Client: The target is a polymerase nucleotidyl transferase domain-containing protein from Bacteroidota: MANRKEILLKIKKTVSELDPEARIILFGSRARGDHGKESDWDLLRLTSIPATEENKKNLRYRLLDIELETEQAISTLIHHHDHWEKYSLTPLYNVIEEEGIEV

The starting antibody Fv is: VH: QVQLVQSGAEVKKPGASVKVSCKVSGYDDYGNTIHWVRQAPGKGLEWMGGFNYTAAGTIYAQKFQGRVTMTEDTSTDTAYMELSSLRSEDTAVYYCATARLLFRGGIILDPWGRGTLVTVSS VL: QSALTQPPSASGSPGQSVTISCTGTSSDVGRYNGVSWYQQHPGKAPKLMIYEVSKRPSGVPDRFSGSKSGNTASLTVSGLQAEDEADYYCSSYDRSSYIVVFGTGTKVTVL

Modelled complex:
Amino acid sequence: MANRKEILLKIKKTVSELDPEARIILFGSRARGDHGKESDWDLLRLTSIPATEENKKNLRYRLLDIELETEQAISTLIHHHDHWEKYSLTPLYNVIEEEGIEV
Amino acid sequence: QVQLVQSGAEVKKPGASVKVSCKVSGYDDYGNTIHWVRQAPGKGLEWMGGFNYTAAGTIYAQKFQGRVTMTEDTSTDTAYMELSSLRSEDTAVYYCATARLLFRGGIILDPWGRGTLVTVSS
Amino acid sequence: QSALTQPPSASGSPGQSVTISCTGTSSDVGRYNGVSWYQQHPGKAPKLMIYEVSKRPSGVPDRFSGSKSGNTASLTVSGLQAEDEADYYCSSYDRSSYIVVFGTGTKVTVL
Repeated sequence: MANRKEILLKIKKTVSELDPEARIILFGSRARGDHGKESDWDLLRLTSIPATEENKKNLRYRLLDIELETEQAISTLIHHHDHWEKYSLTPLYNVIEEEGIEV
Repeated sequence: QVQLVQSGAEVKKPGASVKVSCKVSGYDDYGNTIHWVRQAPGKGLEWMGGFNYTAAGTIYAQKFQGRVTMTEDTSTDTAYMELSSLRSEDTAVYYCATARLLFRGGIILDPWGRGTLVTVSS
Repeated sequence: QSALTQPPSASGSPGQSVTISCTGTSSDVGRYNGVSWYQQHPGKAPKLMIYEVSKRPSGVPDRFSGSKSGNTASLTVSGLQAEDEADYYCSSYDRSSYIVVFGTGTKVTVL
């Protein structure tokens, strides 16, 4: 049986190595519990370091190792924590507000 | 739907230990953890602890630190709470509950098991 | 870790409203929006009624509402029905210490 904590803790460790104060929010089907076996892990990362394209790319490269090791797809949306509220009129903002699980 | 099935009632003597089980069934494996709450007869709810993803570990309420251990067996989807050095005031119903940490800083404890009565008597 | 303070009892007639207070400190209830409310009927496990101060889970009727002012959160049960007779507990979550604390509980009686 899969360890339901193992994948999230690996993601947490990887993100914390790059940005110890970042917040990680699980959303989508895995947060709702209606996912299939092949469903993505949908993550919002609210950074404490600048959310530059370089910093985003570095995180995505580091998460690739987890994807290869676990054969799971990890999809990330990355914003600086100070800027999250500017997306408040988007449907995705509402989804995360209603179903998001902090990791 | 997530369901929590707890082990049956136990009678213990002072100084013994008790290990209560909580089997998780149904679907909602991700982001959920198991927390433990007890309720002495005629008294209120008392949080004991649980695994917390943000802490990356199990957090115990200070009152129980050193006497309680909370573990999980992923092969059987079963969580355990073990309380040692039992006293008469540990007589209570022990609940497990599914916990989720919410985006805006809240926590949901939902659903709950039906509870396990542990009676500590001489 | 001290329990949050609730009145020991509250009552109302069918169709009336009851408001239950939950008083903490500026470092818990006053600091965070992690207040929840649980309903417990005799012999049953608690049931989540309100989370994040004022949000209702699916299946909880809108006659249950929550609010907060300063260090005090409130649960209001309007349009009281016989099945609302139960014990009610608030809780707070401190995101910085990871500690959950429950209130002392309020027995609601429907007259």

Consultant: Every structure and binding effect here is computed, a judgment from a predicted interface rather than a measurement.

Client: Numbering each chain sequentially, is heavy-chain Asp29Gly harmful or helpful to the complex?

Consultant: Helpful, by prediction, so it enters the parent sequence. This CDR-H1 aspartate formed a salt bridge with target Arg4. Glycine gives that up, and heavy-chain Asp77 loses its own bridge to that arginine, but heavy-chain Tyr30 gains a backbone-to-backbone hydrogen bond with target Arg30. Glycine's flexibility may let the loop settle better.

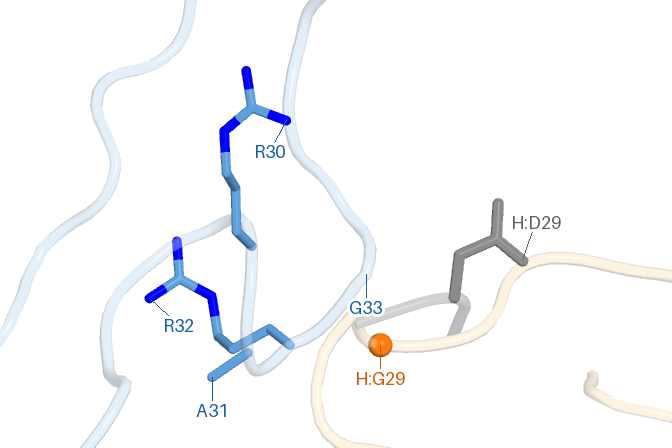
Heavy-chain Asp29Gly near target Arg30 through Gly33, with the old residue gray, the new orange and the target blue. Here and below, any dashes link polar atoms that lie close in one sampled model; the text goes by what most predictions agree on, which may be fewer bonds.

Client: Would heavy-chain Asp28Ser/Asn32Asp/Leu101Val be worth keeping?

Consultant: Yes, predicted binding improves, and all three carry forward. In CDR-H1, Ser28 hydrogen-bonds to target Arg4, as the aspartate's backbone did, and Asp32 just reaches that arginine. In CDR-H3, Val101 keeps the backbone pairing with target Glu102, while Phe103 gains contact with target Gly100. No single mutation can be credited.

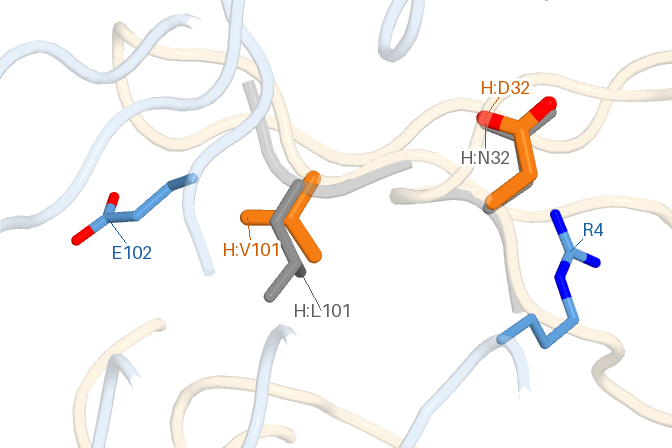
Heavy-chain Leu101Val and Asn32Asp with target Arg4 and Glu102.

Client: Should I worry about heavy-chain Tyr30Leu/Tyr53Phe/Arg104Lys, or welcome it?

Consultant: Binding is predicted to worsen, so the parent sequence stays. Heavy-chain Leu30 and Phe53 keep the tyrosines' contacts. In CDR-H3, however, Arg104 formed salt bridges with target Glu85 and Glu97 and a hydrogen bond to Tyr93, whereas lysine holds only Glu97. Arginine's broad charged head may matter, though the other mutations could contribute.

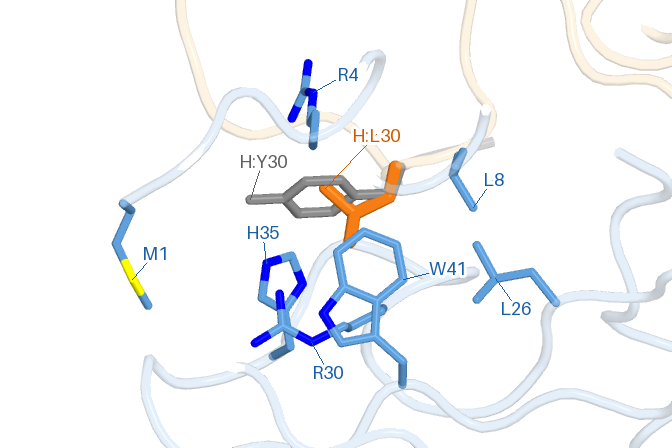
Heavy-chain Tyr30Leu among target Arg4, Arg30, His35 and Trp41.

Client: After heavy-chain Tyr53Met, how well does the antibody bind?

Consultant: Less well than the parent sequence, as modelled. At this CDR-H2 position, methionine meets the same target residues as tyrosine: Lys5, Leu8, Leu9 and Val103. A rigid ring presumably covers that largely hydrophobic patch better than a flexible chain.

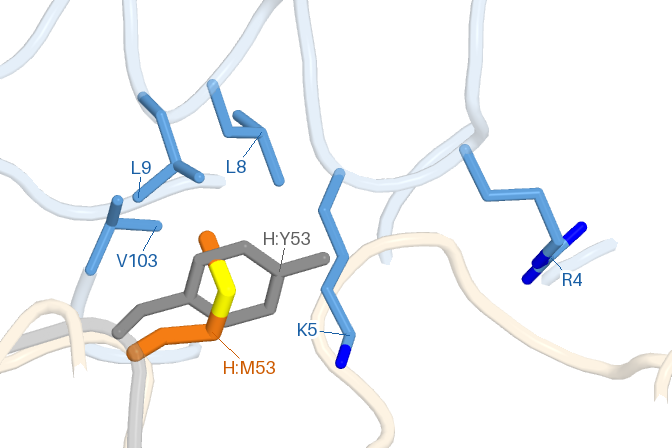
Heavy-chain Tyr53Met beside target Lys5, Leu8, Leu9 and Val103.

Client: Is heavy-chain Tyr27His/Gly29Leu/Phe51Trp a neutral change?

Consultant: No, it is predicted to be detrimental. In CDR-H1, His27 loses tyrosine's contact with target His35, and Leu29 rests against target Gly33 without the backbone hydrogen bond to Arg4 that glycine makes in the parent sequence. CDR-H2 Trp51 covers target Lys5 and Leu9 as phenylalanine did. The losses suggest CDR-H1 is responsible, but do not prove it.

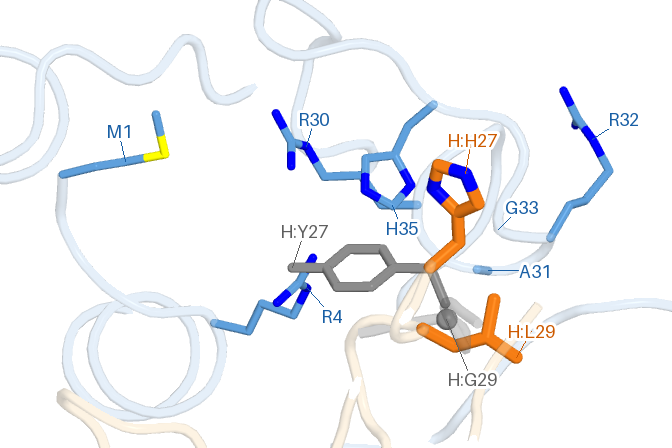
Heavy-chain Gly29Leu and Tyr27His near target Arg4, Gly33 and His35.

Client: Does heavy-chain Gly29Asn/Gly31Ser/Phe103Leu help or harm?

Consultant: Neither; the prediction is roughly neutral, and the parent sequence stays. Heavy-chain Phe103 sat in a target pocket including Ile25, Leu46, Trp84 and Ile96, of which leucine reaches only Ile25 and Trp84. Heavy-chain Tyr30 also loses its backbone bond to target Arg30. New links may compensate: heavy-chain Asp32 forms a salt bridge with target Arg4, and heavy-chain Arg100 hydrogen-bonds to the backbone of target Glu98.

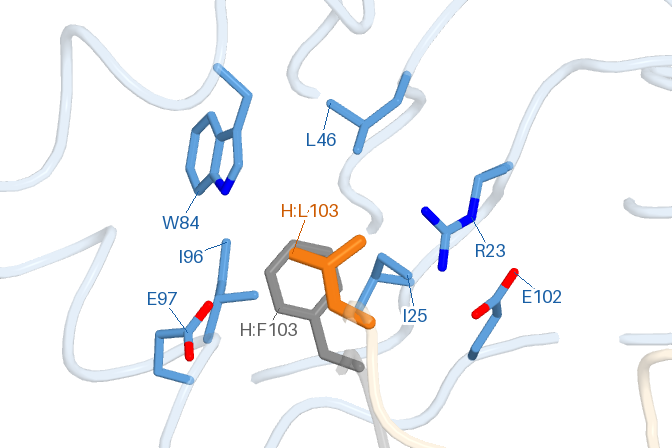
Heavy-chain Phe103Leu among target Ile25, Leu46, Trp84 and Ile96.

Client: If heavy-chain Tyr30Val/Tyr53Asp/Arg100His were adopted, would it be worth keeping?

Consultant: No, predicted binding declines sharply. The antibody cannot be placed reliably, so its new contacts are unknown. Plausibly, removing two aromatic rings, putting a charge beside the target's leucines and replacing the arginine that lay against target Ile101 is too much together.

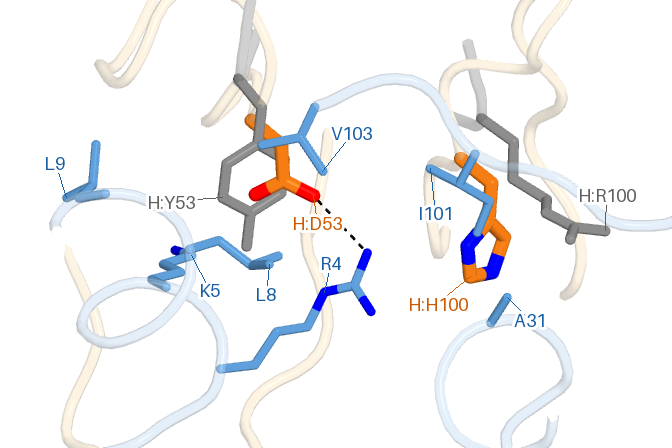
Heavy-chain Tyr53Asp and Arg100His with target Leu8, Leu9, Ile101 and Val103.

Client: Is heavy-chain Asp32Leu/Leu102Tyr/Phe103Arg cause for concern or for optimism?

Consultant: Concern, since binding is expected to weaken. Heavy-chain Leu32 and Tyr102 only graze the target. Heavy-chain Arg103 gains a salt bridge with target Glu97, but abandons Leu46, Trp84 and Ile96 and brings positive charge near target Arg23. The bridge probably cannot repay the lost hydrophobic packing.

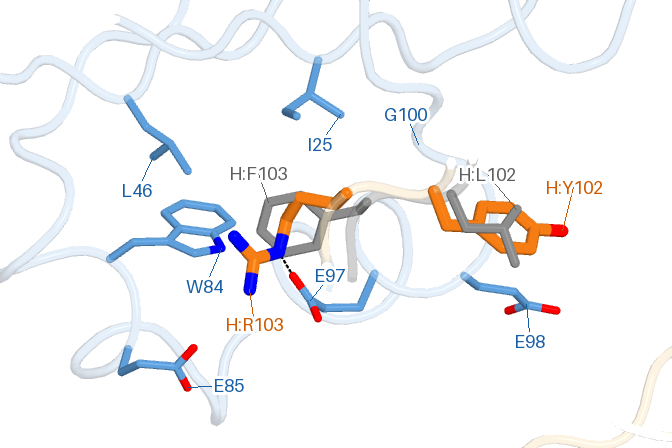
Heavy-chain Phe103Arg and Leu102Tyr near target Ile25, Trp84, Glu97 and Glu98.

Client: How well does the design with heavy-chain Ile107Thr bind?

Consultant: Better than before, by prediction, and it becomes the parent sequence. Neither residue at this CDR-H3 position touches the target consistently. Elsewhere, light-chain Arg95 now leans on target Arg23, while heavy-chain Arg104 nears that same positive charge and loses its hydrogen bond to target Tyr93. These contacts do not explain the gain.

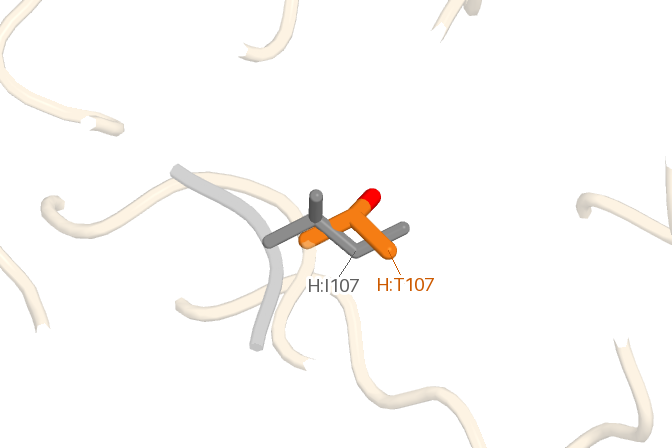
Heavy-chain Ile107Thr, with no target residue near enough to draw.

Client: Is heavy-chain Tyr27Asp/Tyr53Thr/Leu102Arg neutral for binding?

Consultant: No, it is computed to be strongly detrimental. Heavy-chain Thr53 keeps only target Val103, letting go of Lys5, Leu8 and Leu9 on the helix. Heavy-chain Asp27 makes no lasting contact, while Arg102 hydrogen-bonds to the target backbone at Glu97 and Glu98. Uncovering the helix seems the likeliest cost.

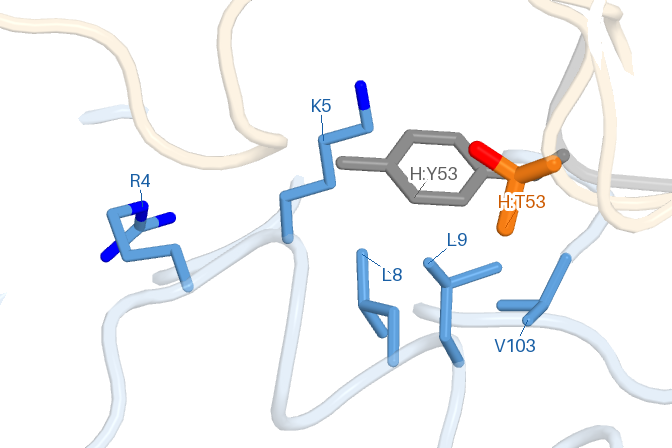
Heavy-chain Tyr53Thr beside target Lys5, Leu8, Leu9 and Val103.

Client: Is heavy-chain Tyr53Glu helpful or harmful?

Consultant: Very harmful, in the prediction. Glutamate finds a salt bridge with target Arg4 but loses Lys5, Leu8 and Leu9, and heavy-chain Tyr30 comes away from target Arg30. Despite the positive charges nearby, this site appears to need a ring's nonpolar surface more than an acid.

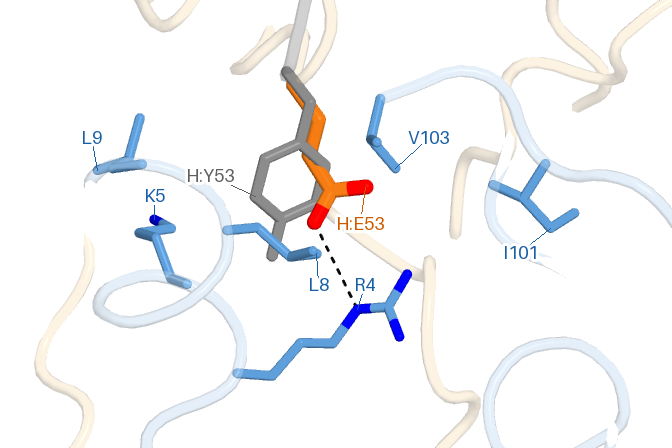
Heavy-chain Tyr53Glu with target Arg4, Lys5, Leu8, Leu9 and Val103.

Client: Would heavy-chain Gly31Leu be worth adopting?

Consultant: No, modelled binding falls steeply. This CDR-H1 glycine only skimmed the target, whereas leucine presses against target Leu8, Leu26, Ile101 and Val103. Yet heavy-chain Tyr30 and Thr54 lose backbone hydrogen bonds to target Arg30 and Lys12, respectively, and heavy-chain Phe103 loses target Trp84. The added bulk may act as a wedge, disturbing contacts in all three heavy-chain loops.

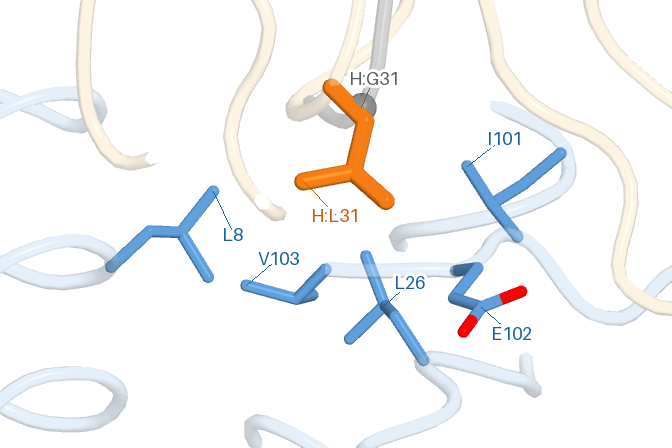
Heavy-chain Gly31Leu among target Leu8, Leu26, Ile101 and Val103.

Client: Should heavy-chain Gly29Ala/Leu102Met with light-chain Arg95Lys worry me or please me?

Consultant: Binding is predicted to worsen. Heavy-chain Ala29 keeps the backbone bond to target Arg4, and heavy-chain Met102 stays peripheral. Light-chain Lys95, in CDR-L3, retains the salt bridge with target Glu102 but no longer rests on Arg23. Heavy-chain Thr54 also loses its bond to target Lys12. These modest shifts identify no clear cause.

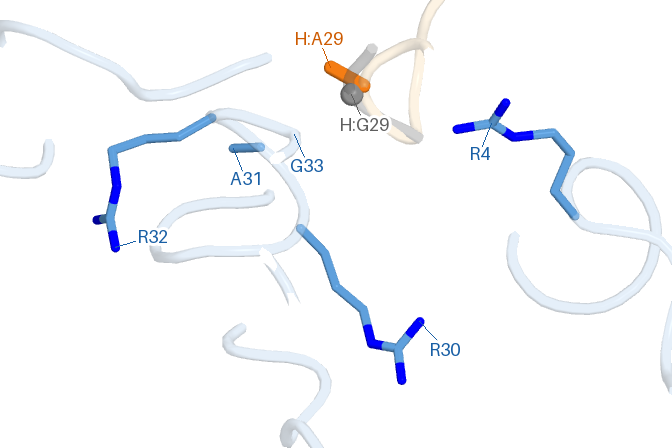
Heavy-chain Gly29Ala near target Arg4 and Arg30 through Gly33.

Client: After heavy-chain Val101Lys, how well does it bind?

Consultant: Far less well, according to the prediction. Like valine, lysine lies against target Glu102 and pairs with its backbone, but it adds no salt bridge. Heavy-chain Thr54 loses its bond to target Lys12, while heavy-chain Arg100 gains one to the backbone of target Ala31. The contacts leave so large a drop unexplained.

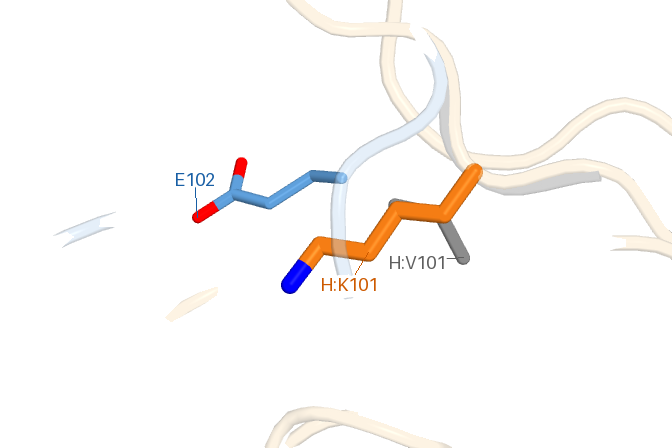
Heavy-chain Val101Lys beside target Glu102.

Client: Is heavy-chain Phe51Ser/Arg100Asn/Phe103Ile a neutral change?

Consultant: No, it is predicted to be severely detrimental, with no dependable arrangement of the complex. The original side chains lay against the target's Lys5 and Leu9, its Ile101 and its Ile25 pocket, respectively. Shrinking all three probably removes too much packing, though their shares cannot be separated.

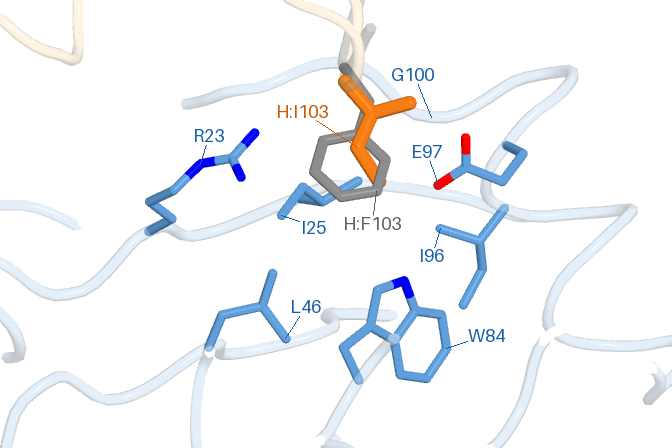
Heavy-chain Phe103Ile with target Ile25, Leu46, Trp84 and Ile96.

Client: Which design is best overall?

Consultant: The one carrying heavy-chain Asp28Ser/Asp29Gly/Asn32Asp/Leu101Val/Ile107Thr. It is predicted to bind far better than the start, with moderate confidence in its interface: VH: QVQLVQSGAEVKKPGASVKVSCKVSGYSGYGDTIHWVRQAPGKGLEWMGGFNYTAAGTIYAQKFQGRVTMTEDTSTDTAYMELSSLRSEDTAVYYCATARVLFRGGTILDPWGRGTLVTVSS VL: QSALTQPPSASGSPGQSVTISCTGTSSDVGRYNGVSWYQQHPGKAPKLMIYEVSKRPSGVPDRFSGSKSGNTASLTVSGLQAEDEADYYCSSYDRSSYIVVFGTGTKVTVL

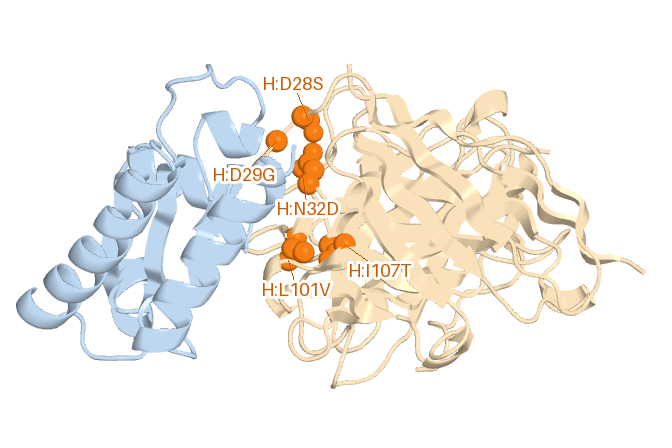
The final complex, with the target pale blue, the antibody pale orange and the mutated side chains as orange spheres.

Client: What does this target want from a binder?

Consultant: The predictions favor heavy-chain aromatics on separate patches: Tyr30 against target Arg30, His35 and Trp41; Phe51 and Tyr53 on the helix bearing target Lys5 and Leu9; and Phe103 in the hydrophobic pocket. The evidence is clearest for heavy-chain Tyr53, while leucine at 103 is tolerated in one combination.

Around these, they favor glycine at heavy-chain 29 and a small residue at 31, valine at 101 pairing with the target backbone, arginine at 104 spanning target Glu85 and Glu97, and threonine at 107. Salt bridges from heavy-chain Glu72 to target Lys5 and from light-chain Arg95 to target Glu102 round out the modelled interface.

In the heavy chain, they disfavor losing the ring at 53, leucine's bulk at 31, lysine at 101, and trading hydrophobic packing for a salt bridge.